# A nanobody against a Chitinophagaceae plasmid stabilization protein

The starting design was a 126-residue nanobody (VHH) that sat with all three of its binding loops, the CDRs, against a plasmid stabilization protein from Chitinophagaceae.

Target: MIKRKVTWTKSAIRQFNAAIEYIRQDSPHNAEKVKEKILEKVGALADDKVVHRKDPYKKDNDGHYLYFEVLKYRVVYYAEPGEVFIIRLRHTSMNPKNY

Starting design: QVQLVESGGGLVQPGGSLRLSCAASGFSLSSEAILAVGWFRQAPGQGLEAVAAIYTYSGSTYYADSVKGRFTISRDNSKNTLYLQMNSLRAEDTAVYYCAAEKLRVYYYGGVYYYWGQGTLVTVSS

Co-folded model of the target and the binder:
Amino acid sequence: MIKRKVTWTKSAIRQFNAAIEYIRQDSPHNAEKVKEKILEKVGALADDKVVHRKDPYKKDNDGHYLYFEVLKYRVVYYAEPGEVFIIRLRHTSMNPKNY
Amino acid sequence: QVQLVESGGGLVQPGGSLRLSCAASGFSLSSEAILAVGWFRQAPGQGLEAVAAIYTYSGSTYYADSVKGRFTISRDNSKNTLYLQMNSLRAEDTAVYYCAAEKLRVYYYGGVYYYWGQGTLVTVSS
Repeated sequence: MIKRKVTWTKSAIRQFNAAIEYIRQDSPHNAEKVKEKILEKVGALADDKVVHRKDPYKKDNDGHYLYFEVLKYRVVYYAEPGEVFIIRLRHTSMNPKNY
Repeated sequence: QVQLVESGGGLVQPGGSLRLSCAASGFSLSSEAILAVGWFRQAPGQGLEAVAAIYTYSGSTYYADSVKGRFTISRDNSKNTLYLQMNSLRAEDTAVYYCAAEKLRVYYYGGVYYYWGQGTLVTVSS
């Protein structure tokens, strides 16, 4: 089985860190749970048989911009043969923002 | 080469103070991929206990209940160094103190991992 590389962009790292610290101000326990679940779902993208839906907010999406949701967070990734890039992480209660 | 090196441990009487330092090299404590930096301790025959941490995005701090009001964590980003000021020391503070940094693995299959120092011994005894 061939696994693909999973790479975080700088902006996705910042969004992830900000999201976890925001939750921690309310509940340190919930922050750890959310962190674990996001990282689990991101790690699962290493299996190139894992396929998610096309991101409707990406302008002129050529099918490479995919997303999943976990515990009220939407995570967008860009998929290439052999590699995926985590590019966006936003809370689902935020207004949708095209890009 | 990533490295964390602790210093400042030693023998001190109850009620005394010590300041621990942790110098980081090979990476920046202020890097966006570093989620938290902090101190752990291990007393003889005990497991690891988290003592204090700085969460790097907001700069907010955590303290274990056993050290609140006595210990202060801080960092100096220009020196790439983490500190633990320990006041009003008690015998139960005797432990090896470890500096640690939690890093998001930004390549490969994700997850987090820790950089650890070698530890510095603090002995609080009459």

Every structure and every effect on binding described here was computed, not measured. Numbering runs sequentially along each chain and follows no antibody scheme.

CDR1 and CDR2 lay along the target helix that carries R14, N17 and E21. CDR3 paired its backbone with the target strand at V6 and W8, and covered a hydrophobic patch formed by target W8, I13, F16 and L39.

## CDR1 and CDR2 on the helix

Round 1 tried E32W in CDR1, which ranked about level with the starting design. The binder's glutamate had rested against target K10 and formed a salt bridge with R14. Tryptophan gave up the bridge and lay against K10 and I13, so new hydrophobic contact may have offset the lost charge pair. The change was not kept.

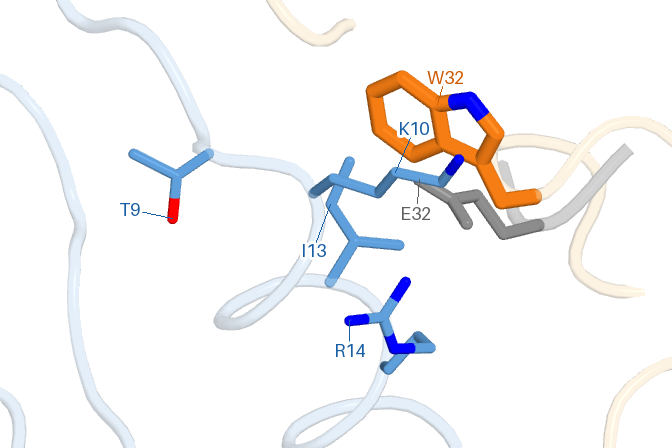
E32W is shown with the old side chain in gray, the new one in orange, and target T9, K10, I13 and R14 in blue. The close-ups each come from a single predicted structure, whose polar contacts are dashed; the text goes by what most predictions agree on, which may be fewer bonds.

In round 2, E32D left the ranking essentially unchanged and was also set aside. The shorter acid lost the contacts with target K10 and R14, while its backbone hydrogen-bonded to N17. The salt bridge therefore seemed dispensable.

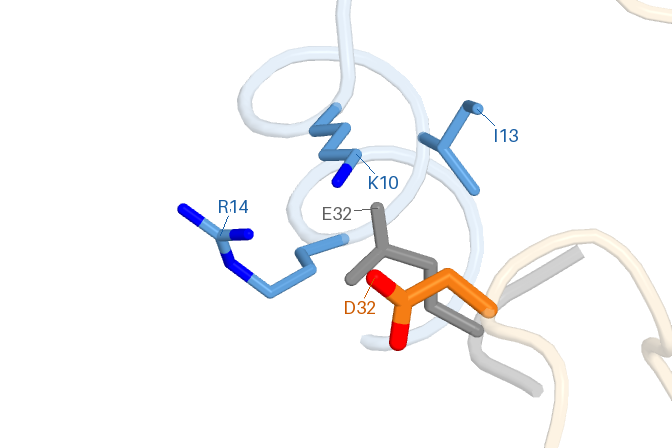
E32D is shown beside target K10, I13 and R14.

Round 3 introduced Y57R in CDR2, and the design ranked far lower. Tyrosine had lain across target N17, A18 and E21, with its backbone bonded to E21. The arginine variant could not be placed reliably, so its contacts are unknown. A flat ring may suit this helix surface better than a flexible positive chain near target R14.

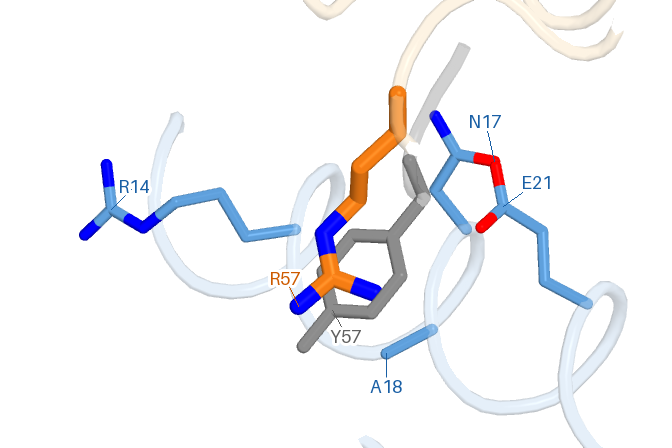
Y57R is shown with target R14, N17, A18 and E21.

## CDR3 beside the strand

With Y109Q in round 4, the design became more likely to bind, by the model. Tyrosine had leaned on target K3 and A46, whereas glutamine only grazed G43 and A46. Over in CDR2, binder S60 gained a hydrogen bond to target E21. The local contacts do not explain the gain, but this became the best design so far.

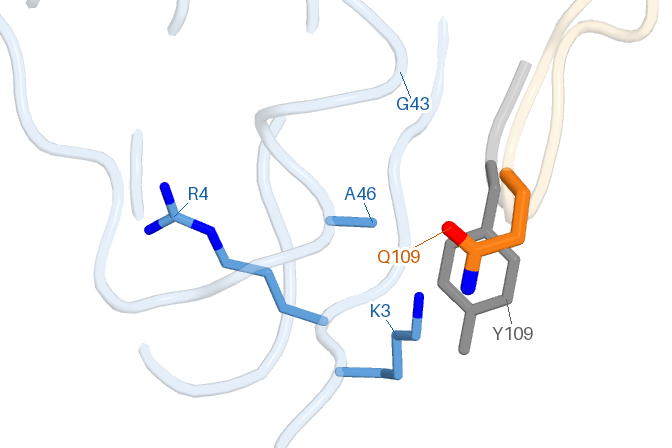
Y109Q is shown with target K3, R4, G43 and A46.

Round 5 added L104F to the Y109Q design and ranked far below it. Leucine had nestled among target W8, I13 and F16, and the variant gave no trustworthy pose. Phenylalanine is chemically reasonable for such a patch, so the contacts leave this result unexplained.

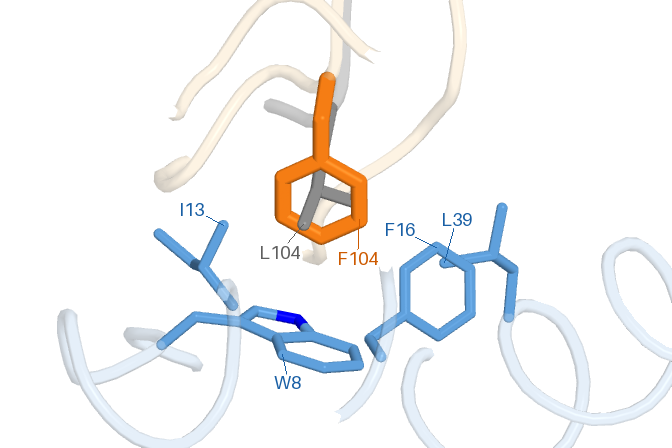
L104F is shown with target W8, I13, F16 and L39.

V106A, in round 6, lowered the ranking. Valine had made a backbone-to-backbone hydrogen bond with target W8 while touching W8 and I13. With alanine, the binder's placement was uncertain. Valine's branched side chain favors an extended backbone, so the change may have cost both strand shape and hydrophobic contact.

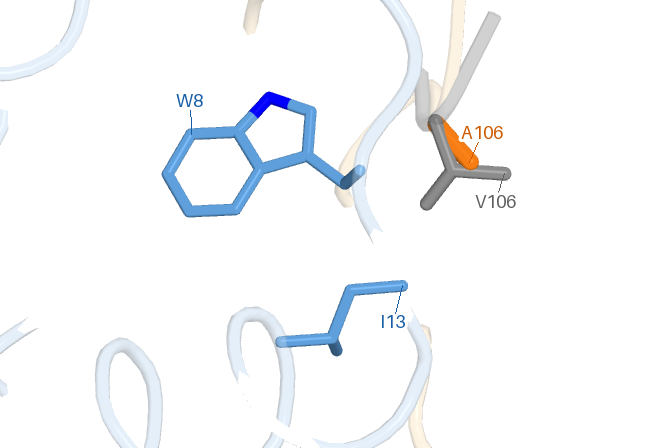
V106A is shown next to target W8 and I13.

## Polar contacts on the helices and strand

Round 7 brought S60K in CDR2, which the model made less likely to bind. Serine's hydrogen bond to target E21 disappeared, and lysine merely brushed Q25, although the backbone of binder E32 gained a bond to target N17. Placing a positive charge near E21 had not produced a salt bridge.

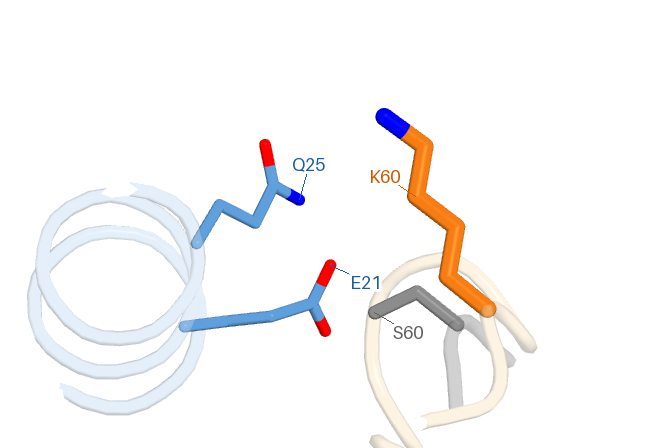
S60K is shown with target E21 and Q25.

In round 8, E102Y in CDR3 ranked far lower. In the best design so far, this glutamate formed salt bridges with target R24 and K35, despite the nearby like charge of the target's own E32. No dependable pose emerged for tyrosine, which is bulky and neutral and could not have supplied that charge pairing.

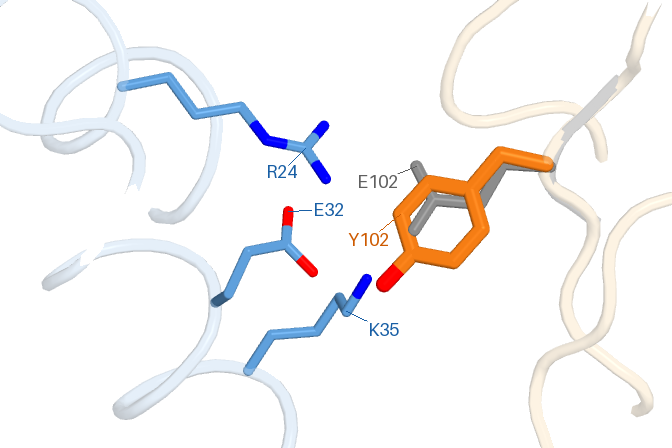
E102Y is laid onto the earlier design's pose, with target R24, E32 and K35.

The design ranked lower with V106N in round 9. Valine's backbone pairing with target W8 and its contacts with W8 and I13 were gone. Asparagine instead touched T7 and bonded to the W8 backbone through its side chain. Binder Y107 gained a backbone bond to target V6, but L35, T56 and S58 lost contacts with the target helix, suggesting that the whole binder had shifted.

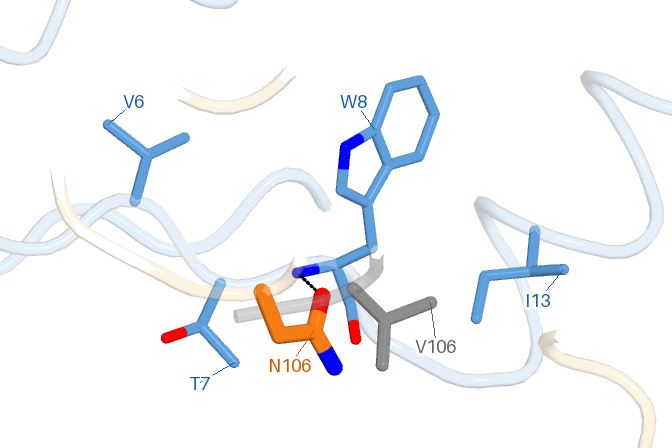
V106N is shown with target V6, T7, W8 and I13.

## The loops around target N17

Round 10 tested Y57K, and by the model the design was far less likely to bind. Where tyrosine had covered target N17, A18 and E21, lysine yielded no reliable arrangement. This echoed arginine, though neither round separated losing the ring from adding a positive charge.

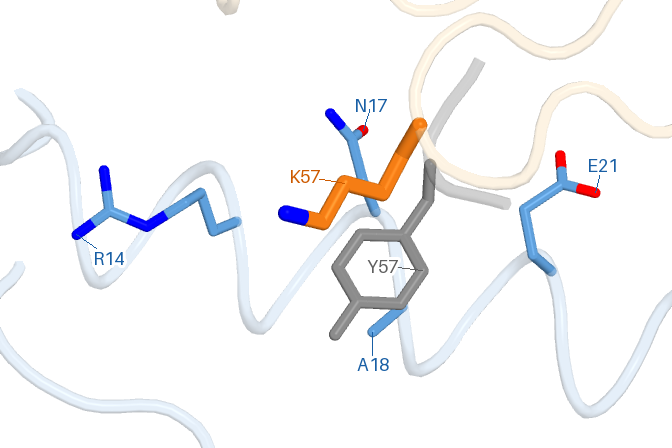
Y57K is shown with target R14, N17, A18 and E21.

L35G in CDR1 ranked much lower in round 11. The binder's leucine had pressed against target F16 and N17, and without it the complex could not be modelled with confidence. Glycine probably left that surface uncovered and may also have loosened the loop.

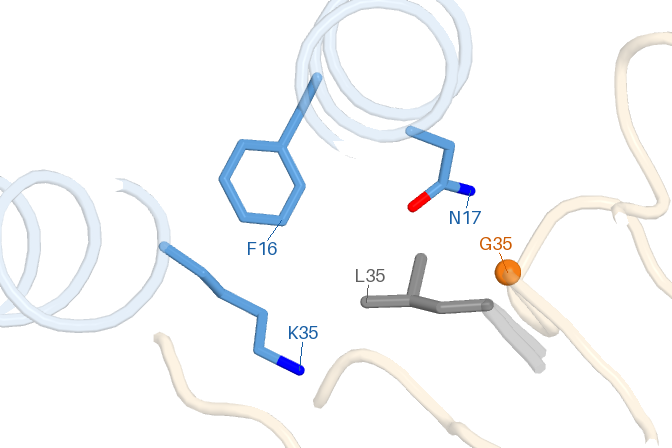
L35G is shown with target F16, N17 and K35.

Round 12 made the change T56G in CDR2, which ranked higher. Threonine had hydrogen-bonded to target N17, while glycine only skimmed E21. The backbone of binder E32 picked up a bond to N17, and binder S60 lost its bond to E21. Removing the side chain may have let the loops settle differently on the helix. Y109Q/T56G became the best design so far.

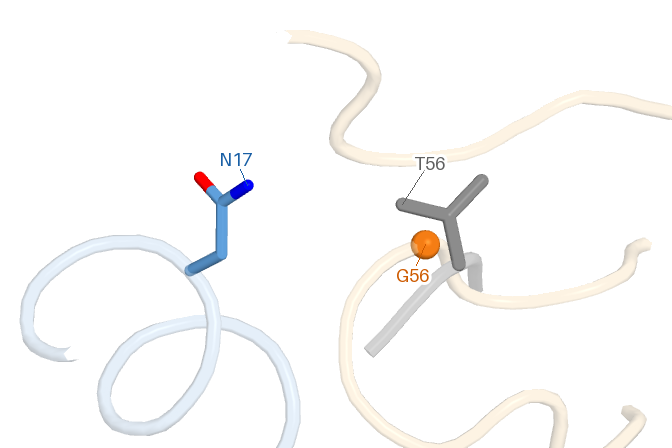
T56G is shown beside target N17.

In round 13, L35R dropped the design far down the ranking. Leucine's contacts with target F16 and N17 gave way to an uncertain pose. Arginine would bring positive charge near target R24 and K35, and together with the glycine result this suggested a need for a hydrophobic side chain here.

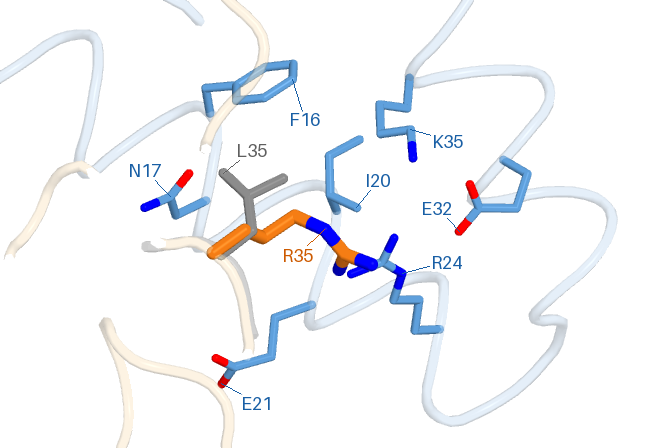
L35R is laid onto the earlier design's pose, with target residues including F16, N17, I20, R24 and K35.

## CDR3 over the hydrophobic patch

L104D, in round 14, was far less likely to bind, by the model. Leucine had fitted against target W8, I13 and F16, and the aspartate variant found no convincing placement. The probable cost was stripping water from a charge on a nonpolar surface.

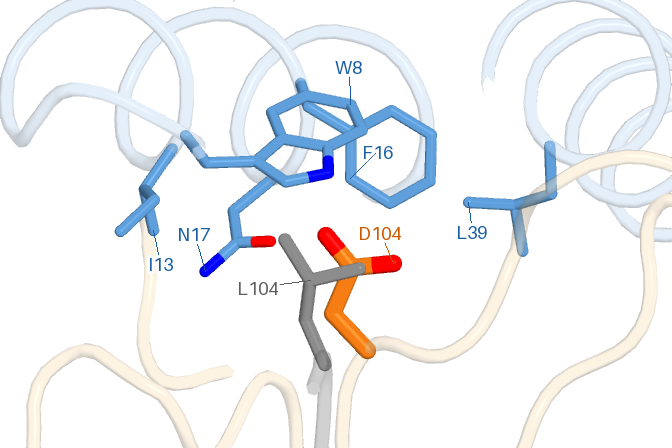
L104D is laid onto the earlier design's pose, with target W8, I13, F16, N17 and L39.

Round 15 tried L104V, which ranked lower. Valine still touched target W8 and F16 but no longer reached I13. Among other shifts, binder V106 stopped leaning on W8 and binder L35 moved from target F16 to I20. Being hydrophobic was apparently not enough without the length to span the patch.

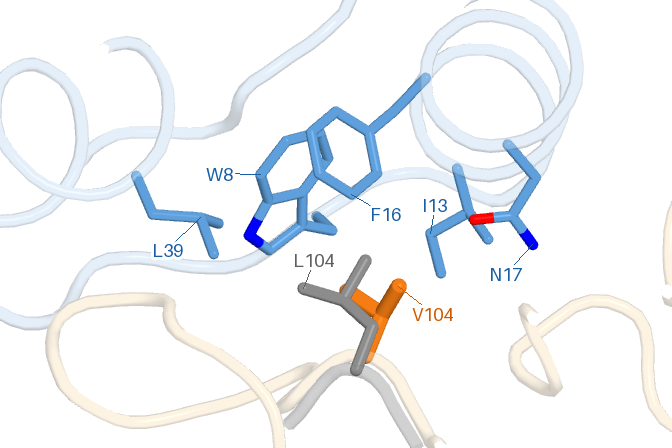
L104V is shown with target W8, I13, F16, N17 and L39.

With Y107P in round 16, the ranking fell. Tyrosine had rested on target T7, and proline made a backbone hydrogen bond to it. On either side, however, binder V106 and Y108 lost their backbone bonds to target W8 and V6. Proline's ring restricts the backbone and probably distorted the strand pairing.

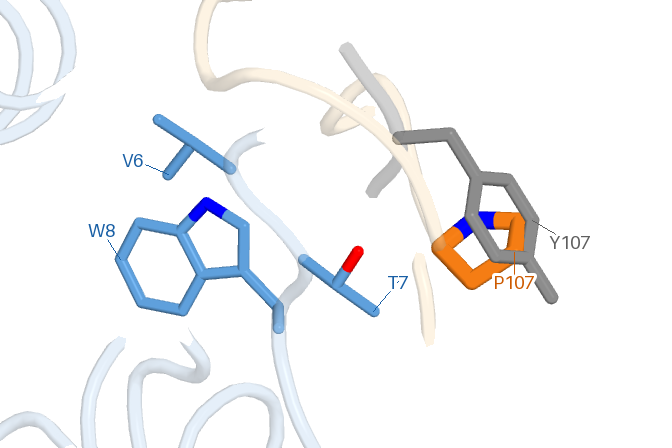
Y107P is shown with target V6, T7 and W8.

Round 17 introduced V112E, leaving the design less likely to bind, by the model. Glutamate kept valine's contact with target L39 and added a salt bridge to K35, so the contacts alone do not explain the drop. Holding a charge against L39 may have cost more than the bridge returned.

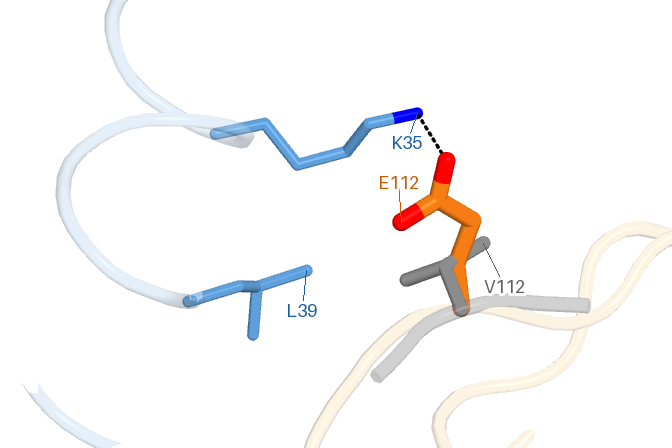
V112E is shown with target K35 and L39.

Round 18 applied L104F to the Y109Q/T56G design, and it ranked higher, becoming the best design so far. Like leucine, phenylalanine met target W8, I13 and F16. The backbone of binder G56 gained a bond to target E21, and binder Q109 bonded to the backbone of target R4. Binder L35 traded target F16 for I20, and the V106 side chain came away from W8 and I13.

The same change had ranked far lower in round 5, and the two variants differed only by T56G. Glycine may have allowed the binder to adjust around the larger ring, although variability in the predictions could also have contributed.

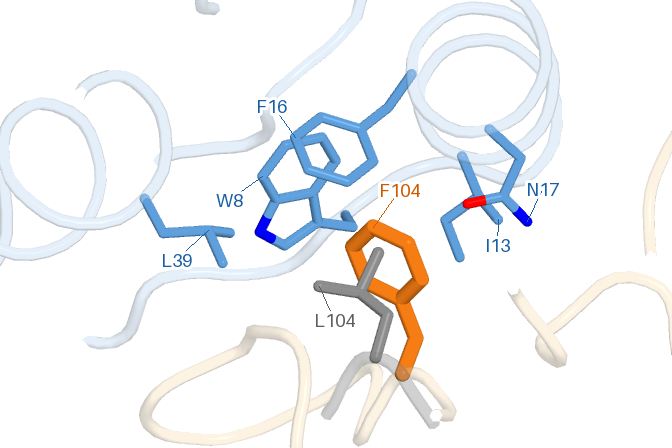
L104F is shown with target W8, I13, F16, N17 and L39.

In round 19, F104R ranked far lower. The ring had covered target W8, I13 and F16, whereas the arginine variant had no credible pose. As with aspartate, a charge seemed poorly suited to this patch.

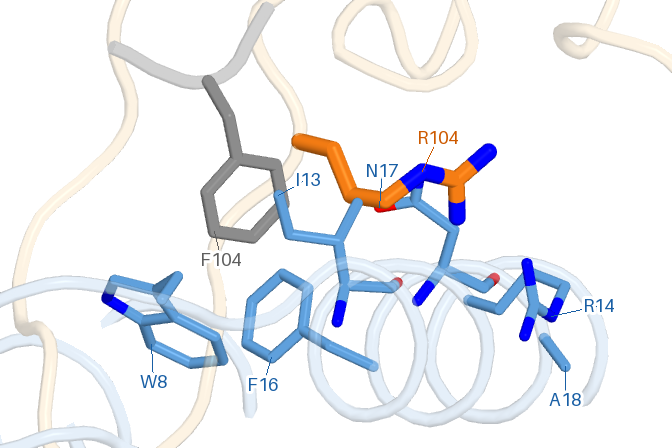
F104R is laid onto the earlier design's pose, with target residues including W8, I13, R14 and F16.

## The whole interface

The best design overall was T56G/L104F/Y109Q. It ranked far higher than the start, and its interface was predicted with moderate confidence.

Final design: QVQLVESGGGLVQPGGSLRLSCAASGFSLSSEAILAVGWFRQAPGQGLEAVAAIYGYSGSTYYADSVKGRFTISRDNSKNTLYLQMNSLRAEDTAVYYCAAEKFRVYYQGGVYYYWGQGTLVTVSS

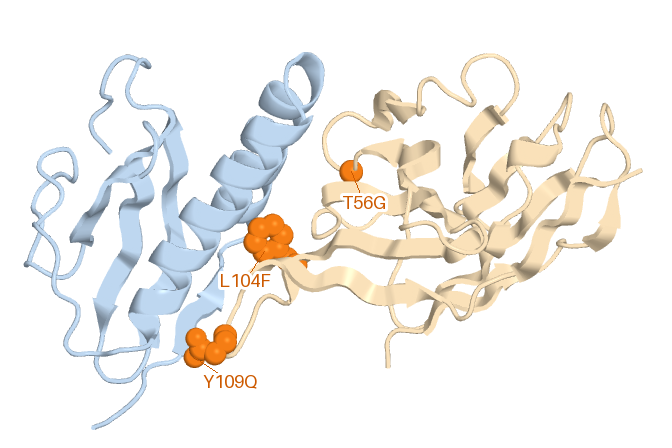
The final complex is shown with the target in pale blue, the binder in pale orange, and the side chains that differ from the start as orange spheres.

On the target's W8, I13 and F16 patch, the predictions favor a sizeable hydrophobic residue at binder position 104: leucine, or phenylalanine when paired with G56. Beside it, they favor a CDR3 backbone able to pair with the target strand, with valine at 106, glutamine over tyrosine at 109, and a nonpolar V112 against target L39.

Along the helices, they favor a hydrophobic binder L35 and an aromatic Y57 near target N17, glycine at 56, CDR2 backbone bonds to target E21, and an acidic E102 between target R24 and K35. Binder position 32 was tolerant. The changes to avoid are a charge at 104, a positive residue at 35, 57 or 60, an acid at 112, loss of the acid at 102, smaller side chains at 35, 104 or 106, a polar residue at 106, and proline at 107.